Student: The site on this target, DNA-directed RNA polymerase subunit Rpo5 from the DPANN group, mixes oily and aromatic side chains with charged ones. How can an antibody Fv cover the former while accommodating the latter?

The target is: MEVLIKLLEHDLIPKHEILTPEGAEAVLKKYGVTRELMPQIKEKDPAIEEMKAKPGDIIKITRNNPVTGKSYYYRVVIEG

The starting heavy and light chains are: VH: QITLKESGPTLVKPTQTLTLTCTVSGFSLTKNLVHWIRQPPGKALEWLGVIYPGGATWYNAAFMSRLTITKDNSKNQVVLTMNNMDPVDTATYYCARGVFKHHIFDYWGQGTLVTVSS VL: DIQMTQSPSSLSASVGDRVTITCKASQDIRNMLAWYQQKPGKAPKLLIYDASTRFTGVPDRFSGSGYGTDFTFTISSLQPEDIATYFCQQGVVETLTFGQGTKLEIK

Predicted structure:
């Protein structure tokens, strides 16, 4: 009960996924920006480290809000 | 010099539609984000939404059913439209330039007070 | 959404004092935290971003620190012109949220 309640009280750990090259280009066109203007995430970041993302990949991050539903945002992988 | 300035009506009746224009100078709307933020008197700031350089928009879910942000890149104008105004929407409305990389607002307009009253 | 809670809600201090304001996020926001100064009747001004980086032209007496959920904003030596309300803001998700503010007065 307590563990389940704490998970429900958090908007749980956000889902991270690597976009396909086509998905990445669609995101860049949607925002009208280059990769260097995107928010960043280091390739060794604990949230994506096991995914073996490479510099230049775009990570889609999904957060759940019980009132407003899902929200998405994106980060570009950088060295480090 | 980077500037933003909000213009539009200062008094709106309940159920009417608010239209505010943000006129920008010193930067291009084809390369920069513009946000709308409001502040009810004596209360915290509330983020309303953003328009990206490419024209995509994103809105705070609490307002998205009645909120529209558009722009005209050649006129340096970003327009906020908010339907079905209510007295609780009385606030100072700001436009601000966003820095996408850090999700911050580096330059703000002076704001315009909009009163919603019968 | 991510809730931002500031403390204290108001604060009185003397010129020259060290002032500390805290901001707590309801979820991990990494270093994606900004601090703004708002004087009465004026728009906010950006002071600090990425938790600890001073924005261009901001005096050295303003600093910030923190990571994760707990953040601190410090004025090392309070000046008369620092009378204002100070707000934190998270930038980790696209629905941006602000703290309730801390009103700073000179006694």
């Amino acid at each position: 009960m307590e563990v389940l309640i704490k998970l429900l009280e958090h908007d749980l750990i956000p889902k991270h996924e690597i976009l396909t090259p086509e998905g990445a280009e669609a995101v860049l066109k949607k925002y009208g920006v280059t990769r260097e203007l995107m928010p960043q995430i280091k390739e060794k970041d604990p949230a994506i480290e096991e995914m073996k993302a490479k510099p230049g990949d775009i990570i889609k991050i999904t957060r759940n809000n019980p009132v407003t539903g899902k929200s998405y945002y994106y980060r570009v992988v950088i060295e480090g | 010099q980077i500037t933003l300035k909000e213009s539009g009506p200062t008094l709106v009746k309940p159920t009417q539609t608010l239209t505010l224009t943000c006129t920008v100078s010193g930067f291009s709307l084809t390369k920069n984000l513009v946000h709308w933020i409001r502040q009810p008197p004596g209360k915290a700031l509330e983020w309303l939404g953003v328009i990206y350089p490419g024209g995509a928009t994103w809105y705070n879910a609490a307002f998205m059913s009645r909120l529209t942000i558009t722009k005209d890149n050649s006129k340096n104008q970003v327009v906020l439209t908010m339907n079905n105004m209510d007295p609780v929407d009385t606030a100072t409305y700001y436009c601000a330039r966003g820095v996408f990389k850090h999700h911050i607002f580096d330059y703000w307009g002076q704001g315009t007070l909009v009163t919603v009253s019968s | 959404d991510i809730q931002m809670t500031q403390s204290p809600s108001s604060l009185s201090a003397s010129v020259g004092d060290r002032v500390t304001i805290t901001c707590k996020a309801s979820q991990d926001i990494r270093n994606m935290l900004a601090w703004y100064q708002q004087k009465p009747g004026k728009a906010p001004k950006l002071l600090i971003y990425d938790a600890s980086t001073r924005f261009t032209g901001v005096p050295d007496r303003f600093s910030g620190s923190g990571y994760g959920t707990d953040f601190t904003f410090t004025i090392s030596s309070l000046q008369p012109e620092d009378i204002a309300t100070y707000f934190c803001q998270q930038g980790v998700v696209e629905t941006l949220t602000f703290g309730q503010g801390t009103k700073l007065e000179i006694k």

Tutor: We can compare mutants, each against the current lead. All structures and binding effects here are predicted, not measured. Numbering is sequential along each chain; binder residues are marked heavy or light, and other numbered residues are the target's.

Student: Heavy Trp58 rests against Ser71. Does heavy Trp58 to Asp strengthen binding?

Tutor: Yes, predicted binding is far stronger, and this becomes the current lead. The aspartate only grazes Tyr31, while light Glu94 gains a backbone hydrogen bond to Tyr73. Removing the bulky ring may let neighboring loops settle.

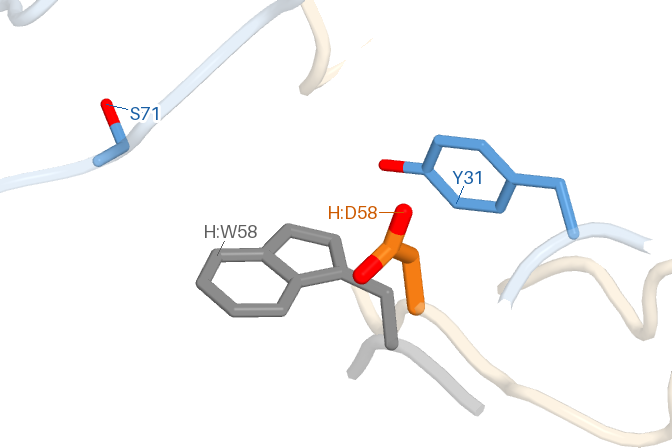
Heavy Trp58 to Asp near Tyr31 and Ser71, with the old side chain gray, the new orange and target residues blue. Here and below, any dashes link polar atoms that lie close in one sampled model; only those that persist from model to model count as bonds in the text.

Student: Heavy Lys101 touches Met38 and Gln40, and its backbone hydrogen-bonds to that of Leu37. Is heavy Lys101 to Pro a downgrade?

Tutor: Yes, a large predicted downgrade, with no reliable pose. Proline lacks an amide hydrogen and restricts the backbone, which could disrupt the pairing with Leu37.

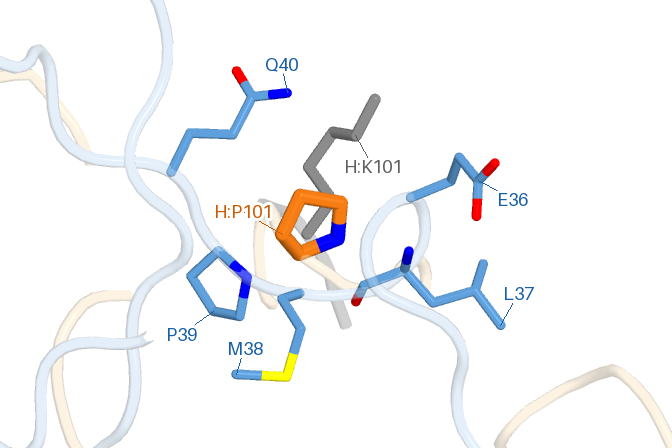
Heavy Lys101 to Pro beside Leu37, Met38 and Gln40.

Student: Will the target be bound less tightly after heavy Lys101 to Leu?

Tutor: Yes, far less tightly in the prediction, which finds no dependable placement. Leucine has an ordinary backbone, so its branched, oily side chain probably suits this partly polar spot poorly.

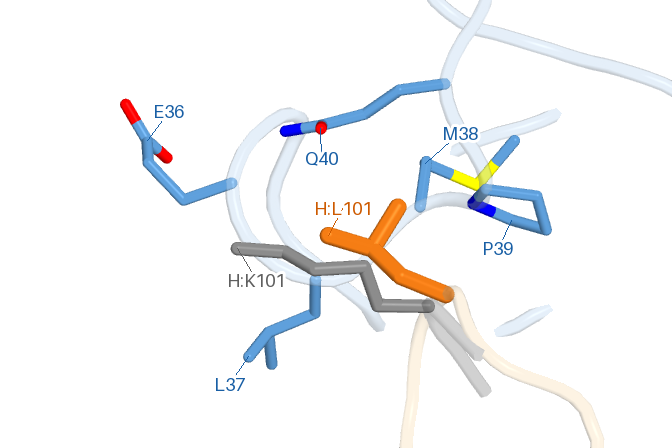
Heavy Lys101 to Leu, overlaid on the current lead's pose near Met38 and Gln40.

Student: Heavy Phe100 nestles among Tyr31, Val33, Met38 and Pro39. Would heavy Phe100 to Val be a gain or a loss?

Tutor: A large computed loss, leaving the pose uncertain. Valine is hydrophobic but probably too short to span this patch.

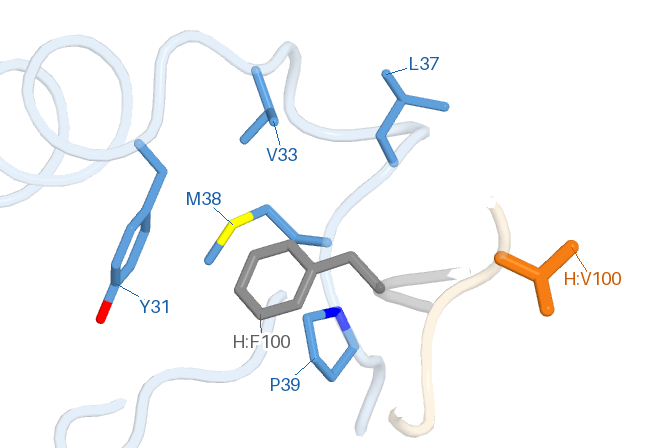
Heavy Phe100 to Val, overlaid on the current lead's pose among Tyr31, Val33, Met38 and Pro39.

Student: Does heavy Phe100 to Asn strengthen binding?

Tutor: No, predicted binding gets much weaker, and no convincing pose emerges. A small polar amide would likely shed water here with little in return.

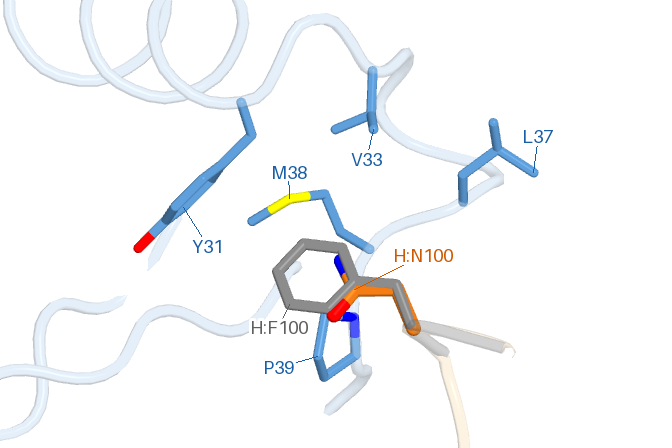
Heavy Phe100 to Asn, overlaid on the current lead's pose among Tyr31, Val33, Met38 and Pro39.

Student: Heavy Tyr52 lies against Tyr31. Should heavy Tyr52 to Met count as a downgrade?

Tutor: Yes, a severe one as modelled. Methionine still touches Tyr31, so the contacts alone don't explain it; a flat ring may fit better than a flexible chain.

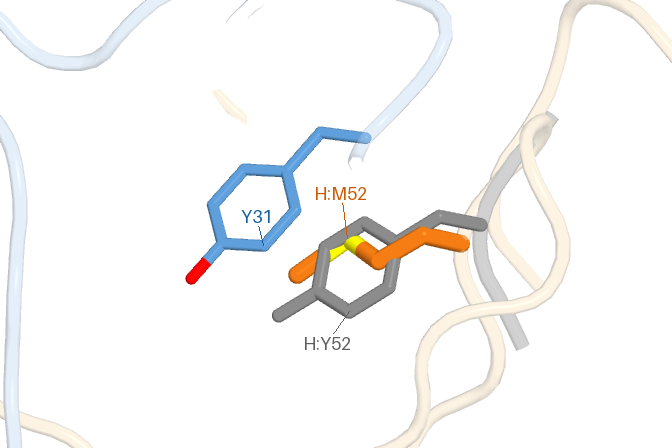
Heavy Tyr52 to Met beside Tyr31.

Student: Will the target be held less tightly after heavy Tyr52 to Leu?

Tutor: Yes, the expected hold is far weaker, with no trustworthy pose. Hydrophobicity alone seems not to replace the ring.

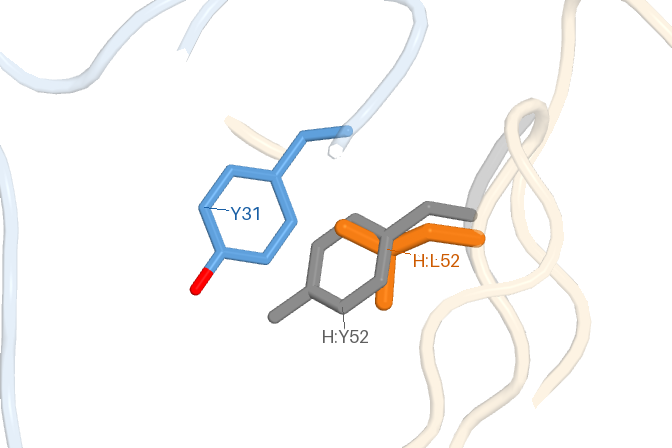
Heavy Tyr52 to Leu beside Tyr31.

Student: Back beside Leu37, Met38 and Gln40, would heavy Lys101 to Ser be a gain or a loss?

Tutor: A predicted loss, though milder than with proline or leucine. Serine keeps the backbone bond to Leu37 but gives up Met38 and Gln40, suggesting that reach matters too.

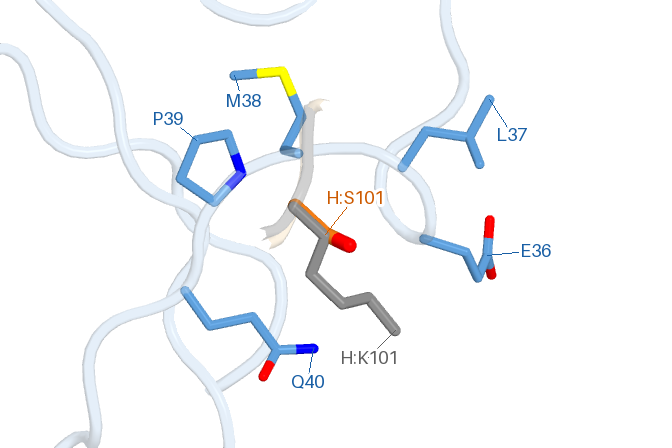
Heavy Lys101 to Ser beside Leu37, Met38 and Gln40.

Student: In the hydrophobic patch, does heavy Phe100 to Leu strengthen binding?

Tutor: No, computed binding weakens, though less than with valine or asparagine. Leucine keeps Val33 and Pro39 but misses Tyr31 and Met38, and light Glu94 loses its contacts with Tyr73. It apparently fills only part of the ring's space.

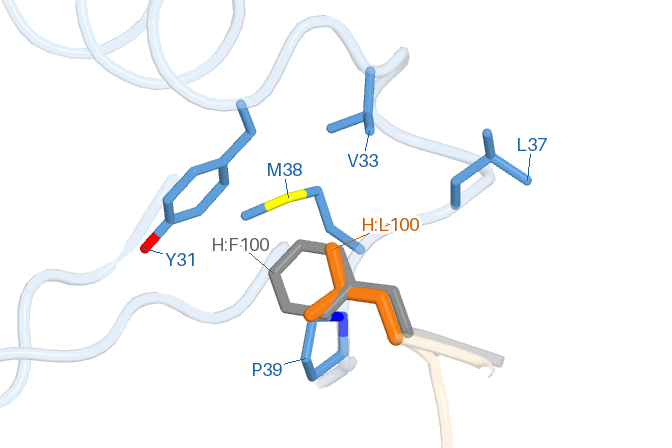
Heavy Phe100 to Leu among Tyr31, Val33, Met38 and Pro39.

Student: Light Val93 sits against Arg63 and Tyr73. Is light Val93 to Trp a downgrade?

Tutor: No, a predicted upgrade, which joins heavy Asp58 in the current lead. Tryptophan keeps both partners and reaches Pro14 and Ile61, although light Glu94 loses its backbone bond to Tyr73. A broad ring probably covers this surface better.

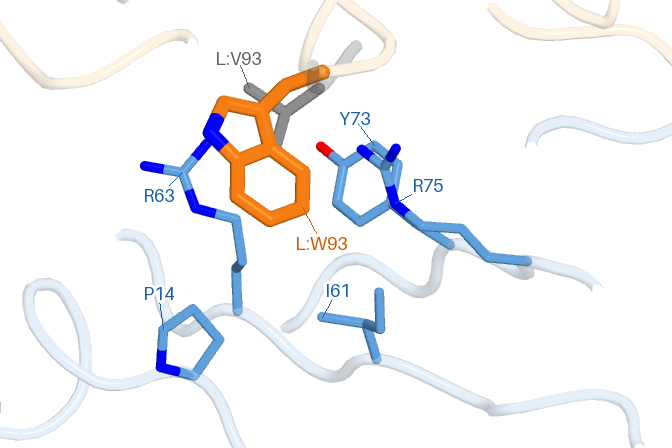
Light Val93 to Trp among Pro14, Ile61, Arg63 and Tyr73.

Student: Heavy Pro53 touches Gly32 and Val33. Will the target be bound less tightly after heavy Pro53 to Ile?

Tutor: Yes, less tightly as modelled. Isoleucine retains only Gly32, and light Val92 loses a backbone hydrogen bond to Arg75. Proline's rigid ring may shape the loop to meet Val33.

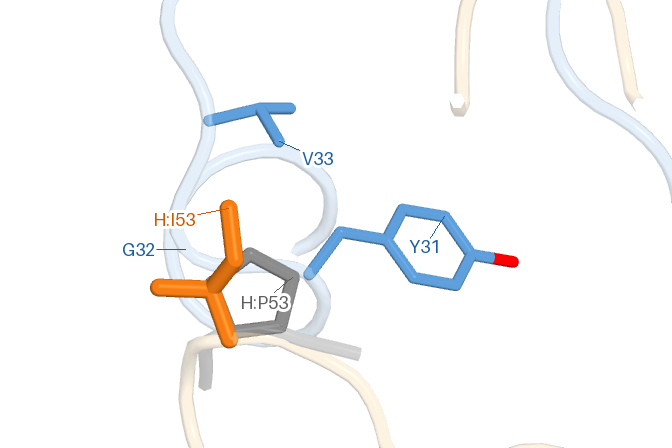
Heavy Pro53 to Ile beside Gly32 and Val33.

Student: Heavy Lys101 now also hydrogen-bonds to the backbone of Glu36. On this lead, would heavy Lys101 to Pro be a gain or a loss?

Tutor: Again a large predicted loss, without a credible pose. The improved light chain apparently cannot offset proline's backbone constraints.

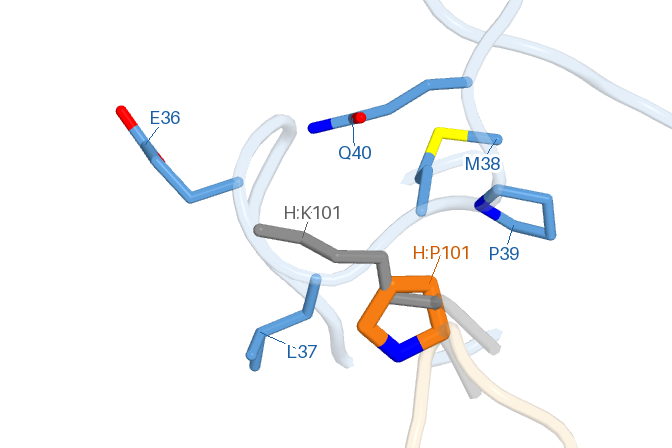
Heavy Lys101 to Pro beside Glu36, Leu37 and Met38.

Student: Does heavy Lys101 to Arg strengthen binding?

Tutor: No, expected binding stays about the same, so lysine remains. Arginine preserves both hydrogen bonds and the packing against Met38 and Gln40, plausibly because it too is long, flexible and positive.

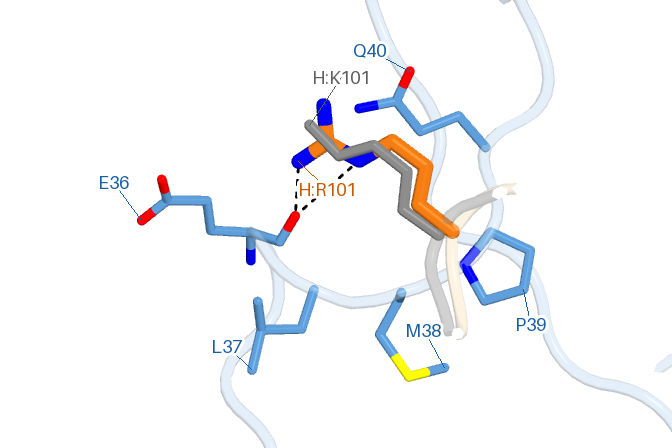
Heavy Lys101 to Arg beside Glu36, Leu37, Met38 and Gln40.

Student: Light Trp93 meets Pro14, Ile61, Arg63 and Tyr73. Is light Trp93 to Tyr a downgrade?

Tutor: No, essentially a lateral move in the prediction, and tryptophan stays. Tyrosine touches only Arg63 and Tyr73, while light Glu94 regains its backbone bond to Tyr73. Valine had those contacts too, so having a ring may matter more than reaching extra partners.

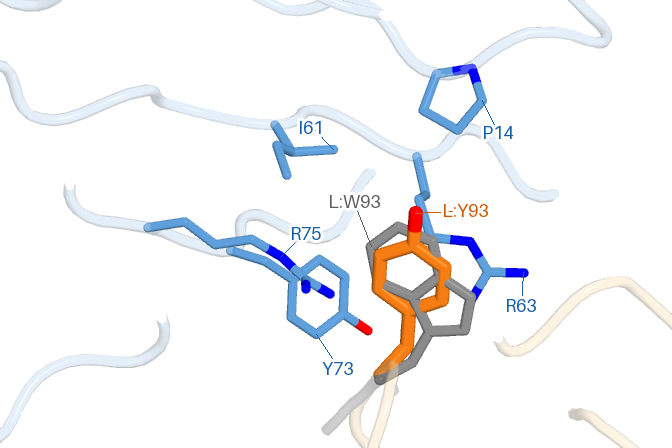
Light Trp93 to Tyr among Pro14, Ile61, Arg63 and Tyr73.

Student: Light Val92 makes a backbone hydrogen bond to Arg75. Will the target be held less tightly after light Val92 to Tyr?

Tutor: No, more tightly as computed, and the edit enters the current lead. Tyrosine keeps that bond and lies against Arg75, perhaps because aromatic rings attract positive groups. Light Glu94 also gains packing and a salt bridge with Arg63, while light Trp93 leaves Ile61 and Arg63, and heavy Lys101 leaves Gln40. The benefit may therefore not be purely local.

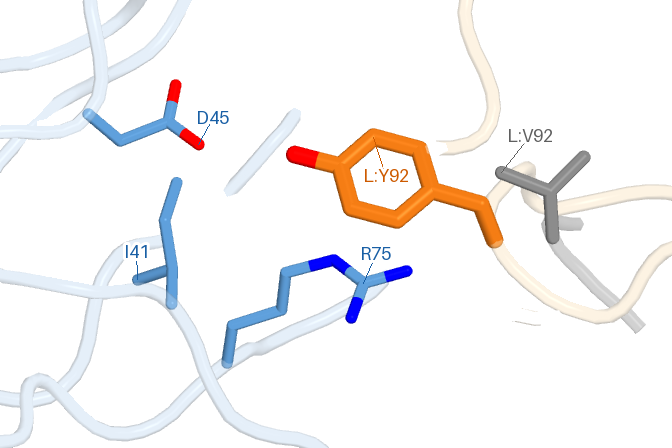
Light Val92 to Tyr near Ile41, Asp45 and Arg75.

Student: Light Arg30 forms a salt bridge with Asp45. Would light Arg30 to Lys be a gain or a loss?

Tutor: Neither is predicted, so arginine stays. Lysine keeps the bridge, suggesting that either positive group serves.

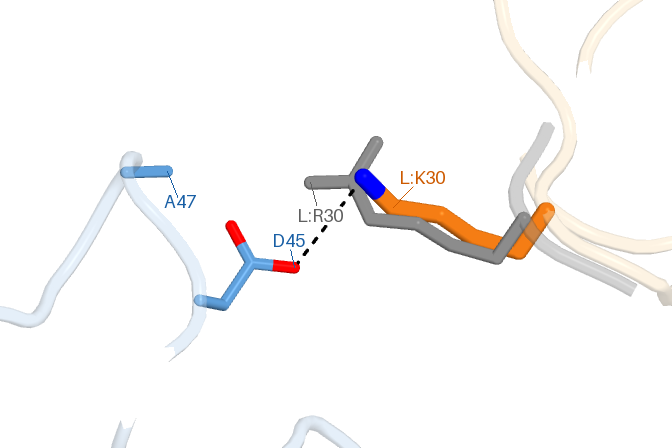
Light Arg30 to Lys near Asp45 and Ala47.

Student: Heavy Tyr52 still leans on Tyr31. Does heavy Tyr52 to Leu strengthen this lead's binding?

Tutor: No, predicted binding weakens, though less sharply than before. Leucine touches Tyr31, but heavy Lys101 loses Met38. The ring again seems the better fit.

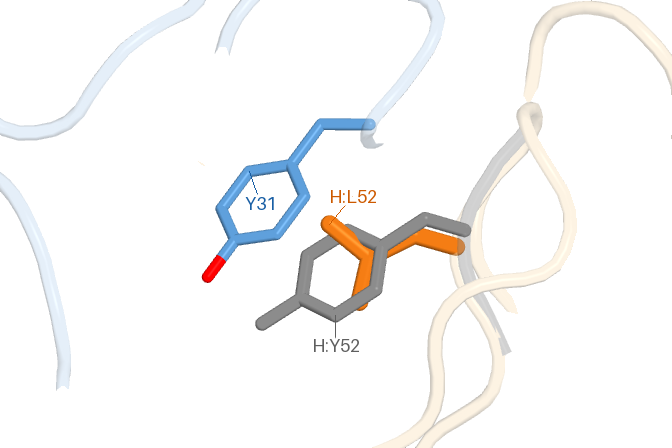
Heavy Tyr52 to Leu next to Tyr31.

Student: Light Glu94 contacts Tyr73 and forms a salt bridge with Arg63. Is light Glu94 to Tyr a downgrade?

Tutor: No, a lateral move as modelled, and glutamate remains. Tyrosine gives up Arg63 but keeps Tyr73 and adds a backbone bond to it. Light Trp93 recovers Ile61 and Arg63, and heavy Lys101 recovers Gln40, which may balance the lost bridge.

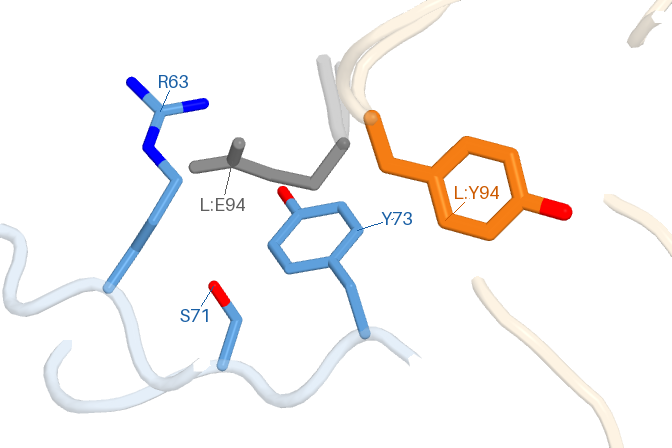
Light Glu94 to Tyr near Arg63, Ser71 and Tyr73.

Student: Which design comes out best overall?

Tutor: The one combining heavy Trp58 to Asp, light Val93 to Trp and light Val92 to Tyr. It is predicted to bind far better than the start, with a confidently modelled interface.

Its sequence is: VH: QITLKESGPTLVKPTQTLTLTCTVSGFSLTKNLVHWIRQPPGKALEWLGVIYPGGATDYNAAFMSRLTITKDNSKNQVVLTMNNMDPVDTATYYCARGVFKHHIFDYWGQGTLVTVSS VL: DIQMTQSPSSLSASVGDRVTITCKASQDIRNMLAWYQQKPGKAPKLLIYDASTRFTGVPDRFSGSGYGTDFTFTISSLQPEDIATYFCQQGYWETLTFGQGTKLEIK

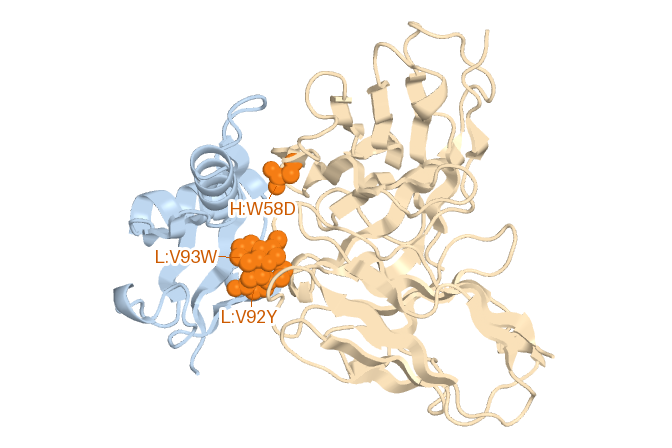
The final complex, with the target pale blue, the binder pale orange and side chains differing from the start as orange spheres.

Student: So what does this target want from a binder?

Tutor: The predictions favor aromatic rings: phenylalanine at heavy 100 among Tyr31, Val33, Met38 and Pro39, tyrosine at heavy 52 against Tyr31, tyrosine at light 92 on Arg75, and tryptophan or tyrosine at light 93 by Tyr73. They favor lysine or arginine both at heavy 101, whose backbone pairs with Leu37, and at light 30, opposite Asp45. Heavy 53 prefers proline to isoleucine, while light 94 accepts glutamate or tyrosine. They argue against bulky tryptophan in place of aspartate at heavy 58, against proline, leucine or serine at heavy 101, and against giving up the rings at heavy 52 and 100.